The site on this Clostridium DUF3850 domain-containing protein posed a mixed chemical problem. Aromatic side chains on a helix lay near branched hydrocarbon groups on strands, with charges and exposed backbone among them. A binder had to cover the nonpolar surface while supplying partners for any polar groups it took out of water.

The target sequence: MEYKLNISEKDFNDIYFGRKKFLVRNDNIDFKIGDILILKEYENEKYTGNIMHRVITYIENNNAYLKEDFLILGIAEISKLYT

The starting antibody Fv: VH: EVQLVESGGGLVQPKGSLKLSCAASGFIFSLYTMNWVRQAPGKGLEWVARIYNEENDYVTYYADSVKDRFTISRDDSQSMLYLQMNNLKTEDTAMYYCVRNMFDYWGQGTSVTVSS VL: DIQMTQSPASLSASVGETVTITCRASGNIKKSFAWFQQKQGKSPQLLVYNADGLLDGVPSRFSGSGSGTQYSLKINSLQPEDFGSYYCQHSQKSSTTFGGGTKLEIK

Predicted starting complex, target first:
């Protein structure tokens, strides 16, 4: 499955350059490990034109420290799937 | 792993033409803006051209030094980036690098020499 | 176009020293400022994005700073692998500009 998600400029850059390897979401979507995220960068509620993809490698959704309906998605570059 | 492999460089006479290619792998190429950057022997880096993705209508931009002589293009179905270079000048002599999006991955370059 | 004036053009230093490379823009830069390292005979490698963000895997002895027209790359406790050339960069949608470079040599 592929899902398009809007993310902030800060998250986009930190994920793009490898500093941040996860997302915290409450999209009410039944994500699966192996799903592809198409991540679109938004600045001031406008699409900047920057886009990337990531694969979900881990899902944390049953954790007492998470608010209800939130989950943590571990993500990686798609190249890790080919190696 | 992300790989960018340039080819098509060589020796060419002034006013000649040459087409560079870059084969991309390890990522969904069609999503990414792509760049060419060059470096003359013993000199610094010079950005040459950029091409955006389909969602941004494949819009292109060029450095003033190459405008109207060079054409950047892409083939998303084959994951290929191209640089058509026309009316070449001796100052175009450089190593040409294929570069992804926000300059996070660079190829090893292909060498272009413009000399009579 | 915004011009990038990088200084010094060359720098000699010893292992263990701390060095600072600077880059001045001809106008205010609002975003997208980066630093690159290029070792002899190799392709450039990105070190710092958005002025102060270290790329994953870059040693913490590197740090970027600055805003507006003045930007710096600081390298603490130089190691043998840090010698080479360094370039600053500013990107806009329609263009990208590199600084003239700094060659960092072993004293």
């Amino acid at each position: 499955m592929e899902y398009k998600l809007n993310i902030s400029e800060k998250d986009f850059n930190d994920i793009y350059f490898g500093r941040k390897k996860f997302l915290v979401r409450n999209d009410n979507i039944d994500f699966k490990i192996g799903d592809i995220l198409i991540l679109k960068e938004y600045e001031n509620e406008k699409y900047t034109g920057n886009i990337m993809h990531r694969v979900i490698t881990y899902i944390e959704n049953n954790n007492a420290y998470l608010k209800e309906d939130f989950l943590i998605l571990g993500i990686a570059e798609i190249s890790k799937l080919y190696t | 792993e992300v790989q960018l492999v340039e080819s098509g460089g060589g020796l060419v006479q002034p006013k000649g033409s040459l087409k560079l290619s870059c084969a991309a792998s390890g990522f969904i190429f069609s999503l990414y803006t792509m760049n060419w950057v060059r470096q003359a022997p013993g000199k610094g880096l010079e950005w040459v051209a950029r091409i955006y993705n389909e969602e941004n209508d494949y819009v292109t931009y060029y450095a003033d030094s190459v405008k109207d002589r060079f054409t950047i293009s892409r083939d998303d179905s084959q994951s290929m980036l191209y640089l058509q270079m026309n009316n070449l000048k001796t100052e175009d002599t450089a190593m040409y690098y294929c570069v992804r999006n926000m300059f996070d991955y660079w190829g090893q370059g292909t060498s272009v020499t413009v000399s009579s | 176009d915004i011009q990038m004036t990088q200084s010094p053009a060359s720098l000699s230093a010893s292992v263990g020293e701390t060095v600072t490379i600077t880059c001045r823009a001809s106008g205010n830069i609002k975003k997208s400022f980066a630093w690159f390292q290029q070792k002899q005979g190799k392709s450039p490698q990105l070190l710092v994005y958005n002025a102060d963000g270290l790329l994953d895997g870059v040693p913490s002895r590197f740090s970027g700073s600055g805003s507006g027209t003045q930007y710096s790359l600081k390298i603490n406790s130089l190691q043998p692998e840090d010698f080479g050339s360094y370039y600053c960069q500013h990107s806009q949608k329609s263009s990208t500009t590199f600084g003239g470079g700094t060659k960092l040599e072993i004293k």

Numbering runs sequentially along each chain, without an antibody numbering scheme. All structures were modelled, and the effect of each edit was inferred from the predicted interface rather than measured.

At the outset, heavy CDR-H3 and the light chain around CDR-L2 enclosed the helix bearing target Tyr16 and Phe17. Heavy CDR-H1 and CDR-H2 reached the target from Tyr47 to His53. Each candidate was made from, and compared with, the best design up to that point, called the working design.

## Candidate 1: light 93

Light Lys93Ile was predicted to be harmful. This CDR-L3 lysine had no stable contact with the target, yet with isoleucine the complex could not be modelled with confidence. The contacts did not explain the loss, and the starting design was retained.

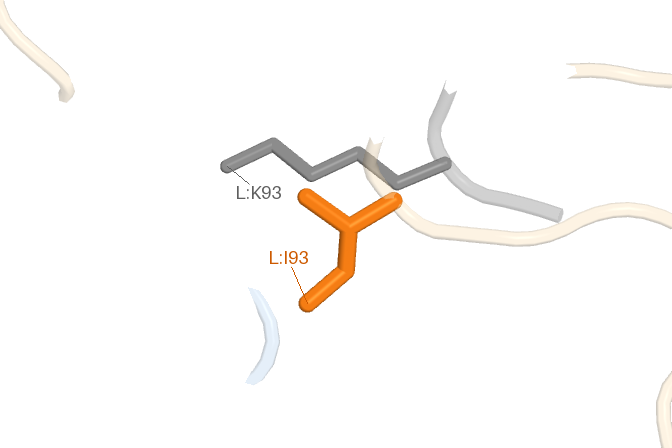
Light Lys93Ile, with no target residue near enough to draw; close-ups show old side chains in gray, new ones in orange and target residues in blue. The close-ups each come from a single predicted structure, whose polar contacts are dashed; some don't hold up in repeat predictions, and the text doesn't count them.

## Candidate 2: heavy 31 and light 32

Heavy Leu31Phe + light Ser32Asn gave what was expected to be a stronger binder. In CDR-H1, leucine had rested against target Ile51 and His53; phenylalanine kept His53 and reached Ile78, a pairing plausibly suited to a broad ring. The CDR-L1 asparagine grazed target Glu9 and Glu43, where serine had made no lasting contact. The binder also shifted, bringing heavy Tyr52 against target Gly49 and breaking the hydrogen bond from heavy Tyr32 to target His53. Both edits were carried forward, with their separate contributions unresolved.

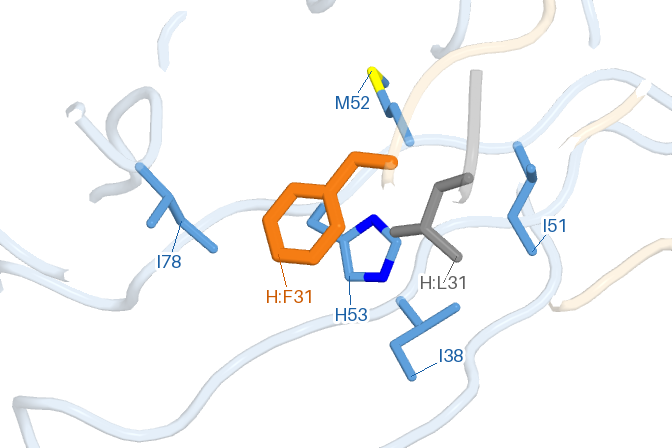
Heavy Leu31Phe among target Ile38, Ile51, Met52, His53 and Ile78.

## Candidate 3: heavy 102 and 104

The calculation strongly disfavored heavy Met102Trp + Asp104Tyr. In CDR-H3, methionine had nestled among target Phe12, Tyr16 and Phe17, while aspartate hydrogen-bonded to Tyr16. No reliable arrangement emerged for the edited complex. Two large rings may have crowded the helix, or the lost aspartate may have mattered more. The pair was discarded.

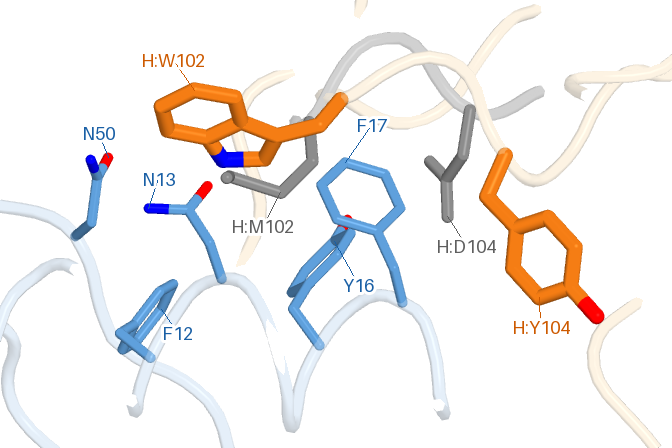
Heavy Met102Trp + Asp104Tyr beside target Phe12, Asn13, Tyr16 and Phe17.

## Candidate 4: light 32 and 53

With light Asn32Phe + Gly53Leu, a much weaker binder was expected. The asparagine had only brushed target Glu9 and Glu43, and the CDR-L2 glycine had brushed target Arg19. After the edits, the binder's placement was uncertain. Bulky hydrocarbon may have been ill suited to these charged surroundings, though neither edit could be blamed individually. Neither was kept.

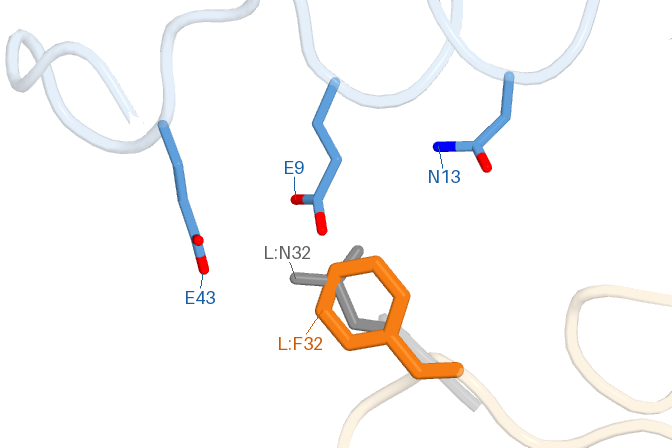
Light Asn32Phe near target Glu9, Asn13 and Glu43.

## Candidate 5: heavy 102

Heavy Met102Phe was predicted to be harmless, but no improvement. The ring kept methionine's contacts with target Tyr16 and Phe17 and lost Phe12. As the binder shifted, heavy Phe31 exchanged target Ile78 for Ile51 and Met52, and heavy Asn56 lost its hydrogen bond to target Tyr47. Gains and losses apparently balanced, and methionine stayed.

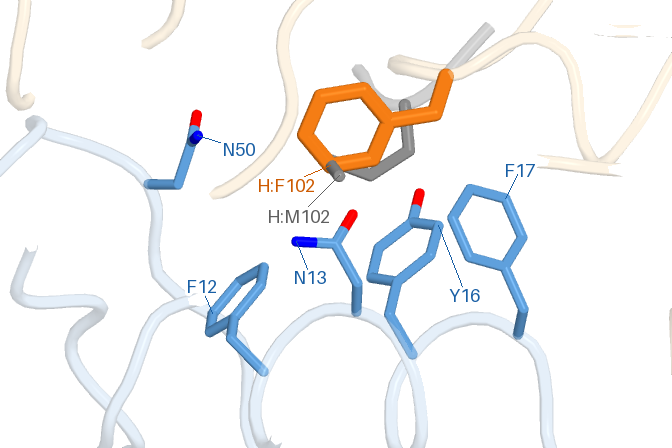
Heavy Met102Phe facing target Phe12, Tyr16 and Phe17.

## Candidate 6: heavy 101

The calculation favored heavy Asn101Gln. In the working design, this CDR-H3 asparagine made only glancing contact with target Tyr16 and Ile51. Glutamine formed a hydrogen bond to the backbone of Ile51. Its extra methylene probably carried the same amide chemistry far enough to reach a partner. The edit joined the working design.

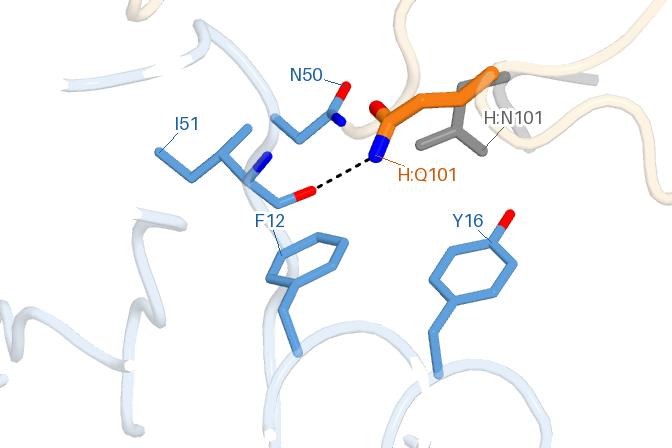
Heavy Asn101Gln near target Tyr16, Asn50 and Ile51.

## Candidate 7: heavy 31

Heavy Phe31Leu, a return to the starting residue, was predicted to be very harmful. Phenylalanine had been lying against target His53, and leucine touched both His53 and Ile51. Heavy Ile28 and Tyr32 also regained contact with His53, but heavy Asn56 lost its packing against target Tyr47 and its hydrogen bond to the Gly49 backbone. The ring perhaps seated the heavy loops better, an advantage that extra local contacts could not replace. Phenylalanine was retained.

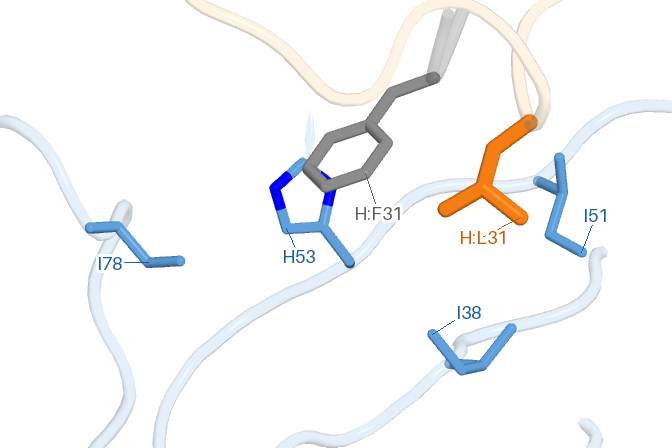
Heavy Phe31Leu beside target Ile38, Ile51, His53 and Ile78.

## Candidate 8: heavy 104 and light 54

Heavy Asp104Met + light Leu54Arg was strongly disfavored by the calculation. Methionine settled against target Phe17, giving up aspartate's hydrogen bond and packing with Tyr16. In CDR-L2, arginine preserved leucine's backbone hydrogen bond to target Arg19. Heavy Gln101 gained a backbone hydrogen bond to target Tyr16, while heavy Asn56 parted from target Tyr47. Removing the carboxylate was a plausible cause, but so was placing one arginine near another. Both edits were dropped.

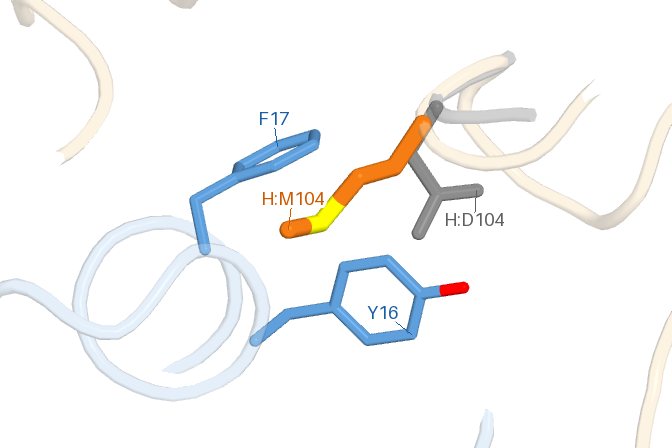
Heavy Asp104Met next to target Tyr16 and Phe17.

## Candidate 9: heavy 31 and light 93

A far weaker binder was expected from heavy Phe31Leu + light Lys93Ile. The pair removed the ring against target His53 and a lysine that by now leaned on target Thr48, leaving no dependable model of the complex. Each edit had already been disfavored alone, and combining them rescued neither. The working design stood.

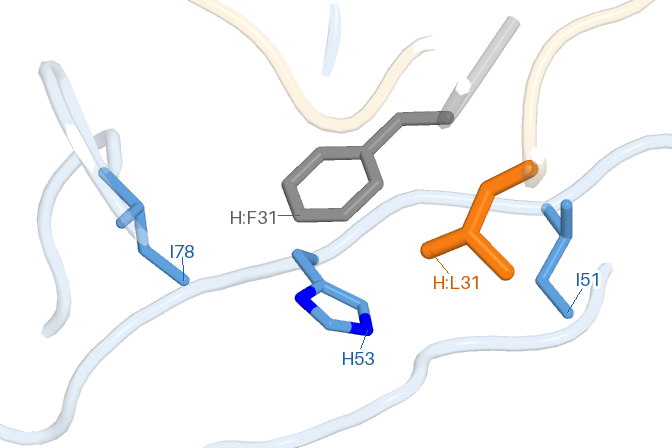
Heavy Phe31Leu with target Ile51, His53 and Ile78.

## Candidate 10: heavy 55 and light 92

Heavy Glu55Leu + light Gln92Asp was predicted to be helpful. The CDR-H2 glutamate had lain against target Ile51 and hydrogen-bonded to His53. Leucine gave up that bond and met both Ile38 and Ile51, a sensible match of hydrocarbon to hydrocarbon. Light position 92, in CDR-L3, had no persistent target contact before or after. The visible change was therefore at the leucine, although it was not tested alone. Both edits were adopted.

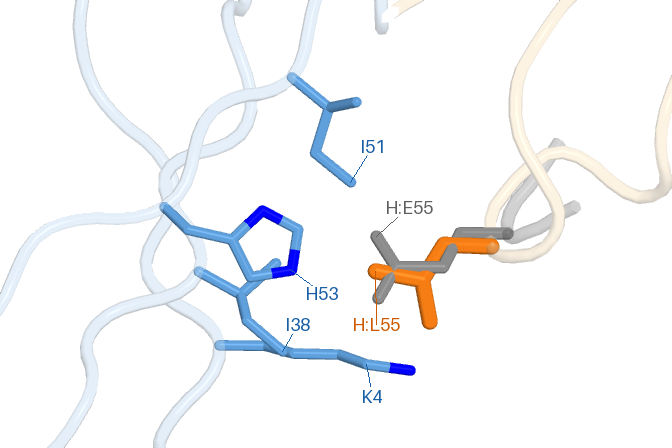
Heavy Glu55Leu among target Lys4, Ile38, Ile51 and His53.

## Candidate 11: light 49 and 54

The calculation disfavored light Tyr49Phe + Leu54Tyr. At framework position 49, phenylalanine kept the contacts with target Asn13 and Phe17 and added Arg19, but lacked the hydroxyl that had bonded to Asp14. The new tyrosine, like leucine before it, only skimmed target Arg19. Heavy Met102 also lost touch with target Asn50. The missing hydrogen bond offered the simplest explanation, though the pairing left it unproven. Neither edit was carried forward.

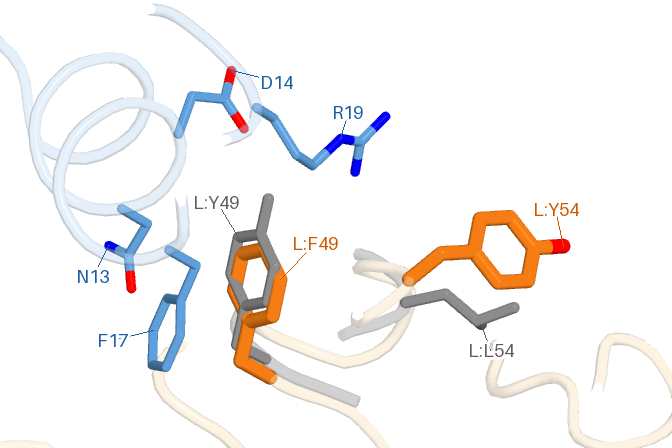
Light Tyr49Phe + Leu54Tyr near target Asn13, Asp14, Phe17 and Arg19.

## Candidate 12: heavy 56

Heavy Asn56Val was expected to yield a weaker binder. This CDR-H2 asparagine had hydrogen-bonded to target Tyr47 and the backbone of Gly49. Valine still lay against Tyr47 but could form neither bond with its side chain. New packing of heavy Ile28 with target Ser79, and of heavy Asp104 with target Phe17, apparently did not compensate. Asparagine remained.

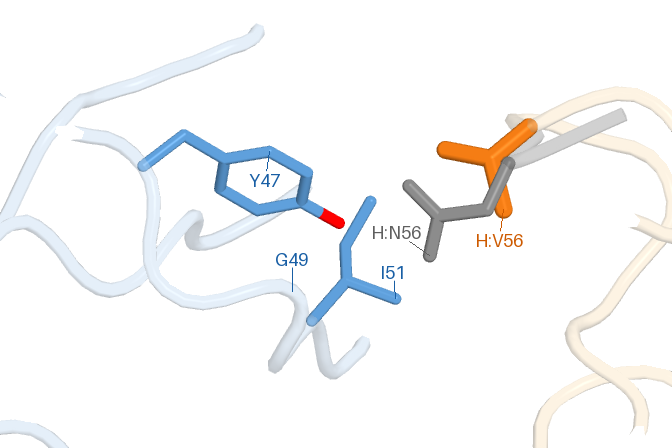
Heavy Asn56Val beside target Tyr47, Gly49 and Ile51.

## Candidate 13: heavy 53

Heavy Asn53Ile was favored by the calculation. The CDR-H2 asparagine had hovered at the edge of target Ile51 and His53, whereas isoleucine fitted against Ile51, probably covering that nonpolar side chain better. Heavy Ile28 also reached target Ser79. Heavy Asn56 lost its packing with target Tyr47 and its bond to the Gly49 backbone, but kept its bond to Tyr47, perhaps the more valuable interaction. This candidate became the working design.

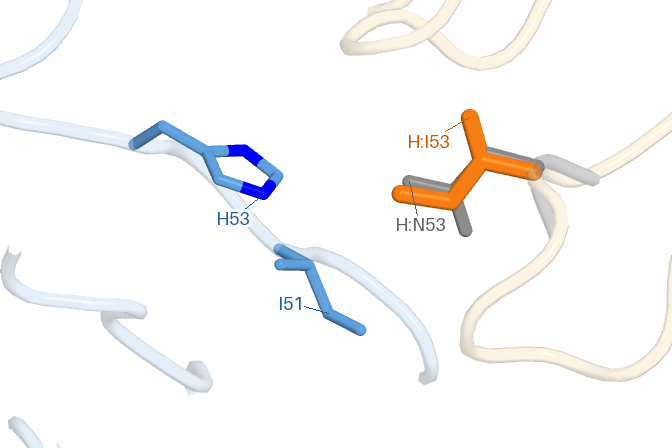
Heavy Asn53Ile facing target Ile51 and His53.

## Candidate 14: heavy 52

Heavy Tyr52Ala made little predicted difference. The CDR-H2 ring had covered target Gly49, and alanine made no sustained contact. Meanwhile, heavy Asn56 recovered its packing with target Tyr47 and its bond to the Gly49 backbone, possibly offsetting the loss. With nothing gained, tyrosine stayed.

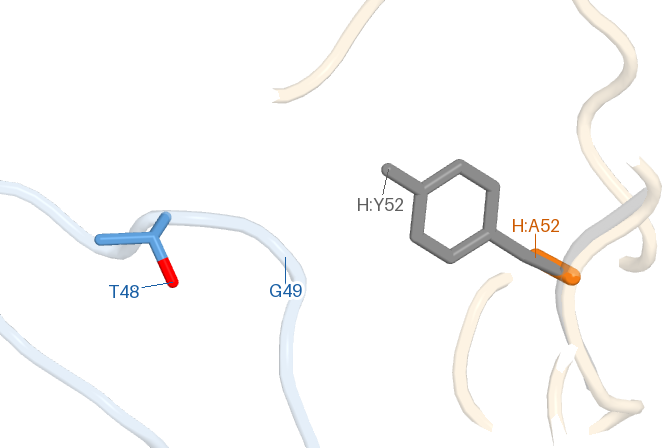
Heavy Tyr52Ala near target Thr48 and Gly49.

## Candidate 15: light 54

The calculation was essentially indifferent to light Leu54Trp. The backbone hydrogen bond to target Arg19 survived, and the indole added contact with that arginine to no evident benefit. This tolerance of a large ring hinted that light Tyr49Phe had been the costly edit in candidate 11. Leucine was kept.

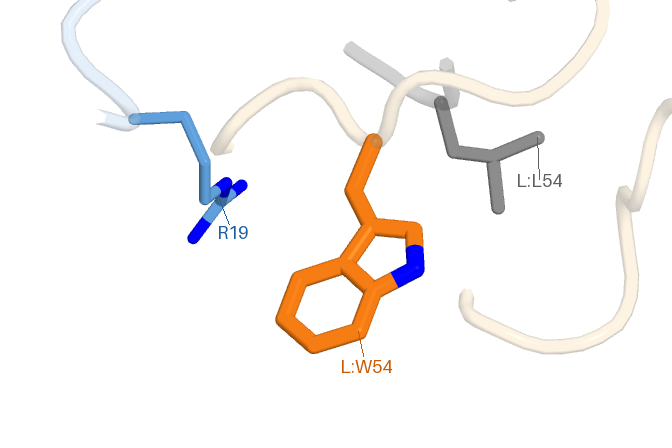
Light Leu54Trp alongside target Arg19.

## Candidate 16: heavy 52

Heavy Tyr52Phe was predicted to be neither helpful nor harmful. Both rings rested on target Gly49, so the hydroxyl seemed dispensable, in keeping with the tolerance of alanine here. The edit was not adopted.

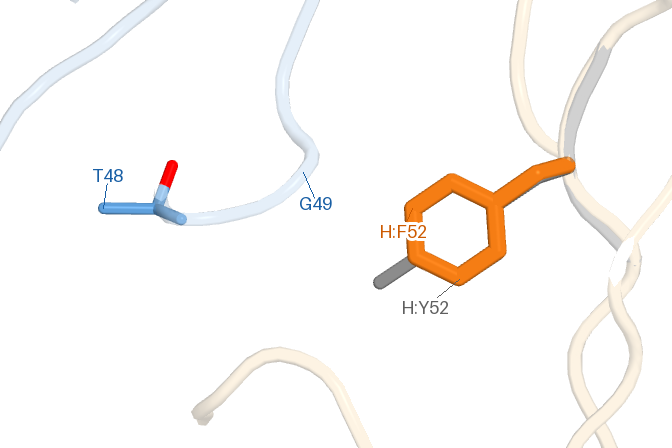
Heavy Tyr52Phe beside target Thr48 and Gly49.

## Candidate 17: heavy 32

With heavy Tyr32Phe, expected binding was about the same. Either CDR-H1 ring lay against target Tyr16. The tyrosine's initial hydrogen bond to target His53 was absent from the working design, so removing the hydroxyl presumably cost little. Tyrosine was left in place.

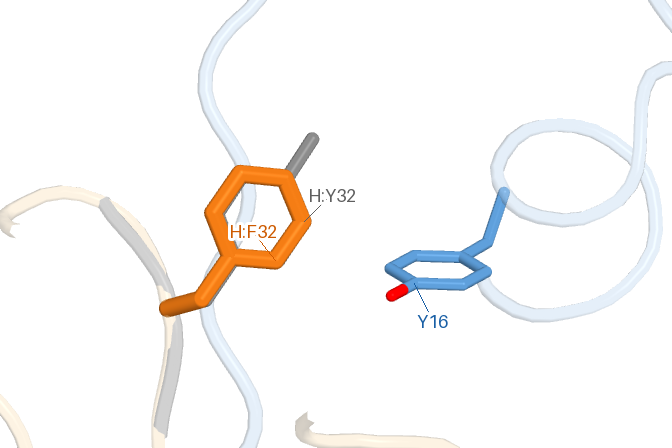
Heavy Tyr32Phe next to target Tyr16.

## The resulting design and its site

Candidate 13 was the best overall, carrying heavy Leu31Phe + Asn53Ile + Glu55Leu + Asn101Gln and light Ser32Asn + Gln92Asp. Its interface was modelled confidently, and it was expected to be a much stronger binder than the starting antibody.

Its sequence: VH: EVQLVESGGGLVQPKGSLKLSCAASGFIFSFYTMNWVRQAPGKGLEWVARIYIELNDYVTYYADSVKDRFTISRDDSQSMLYLQMNNLKTEDTAMYYCVRQMFDYWGQGTSVTVSS VL: DIQMTQSPASLSASVGETVTITCRASGNIKKNFAWFQQKQGKSPQLLVYNADGLLDGVPSRFSGSGSGTQYSLKINSLQPEDFGSYYCQHSDKSSTTFGGGTKLEIK

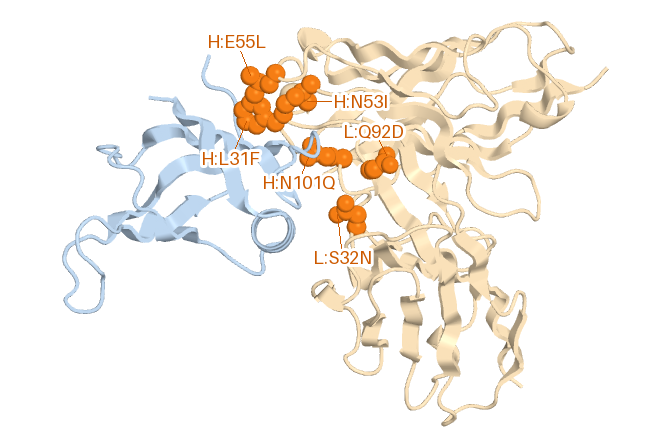
The whole final complex, with the target in pale blue, the binder in pale orange and side chains that differ from the start as orange spheres.

On the target's strands, the predictions favored nonpolar cover: an aromatic ring at heavy 31 against His53 and Ile78, and branched hydrocarbon at heavy 53 against Ile51. Heavy Leu55 extended that cover to Ile38, though it was favored only as part of a pair. Nearby, they favored amides with the reach to make hydrogen bonds, heavy Gln101 to the target Ile51 backbone and heavy Asn56 to target Tyr47.

At the target's helix, the favored arrangement combined packing with polar anchors. Methionine or phenylalanine served at heavy 102, while light Leu46 and Leu55 covered target Phe17. Heavy Arg100 and Asp104 bonded to target Tyr16, and light Tyr49 to target Asp14. Heavy 52, light 54 and the hydroxyl of heavy Tyr32 offered some latitude but no predicted gain.

The changes to avoid, by these predictions, were leucine at heavy 31, valine at heavy 56 and isoleucine at light 93. Paired edits also counselled against removing the polar groups of heavy Asp104 or light Tyr49, or adding hydrophobic bulk at light 32 and 53 together.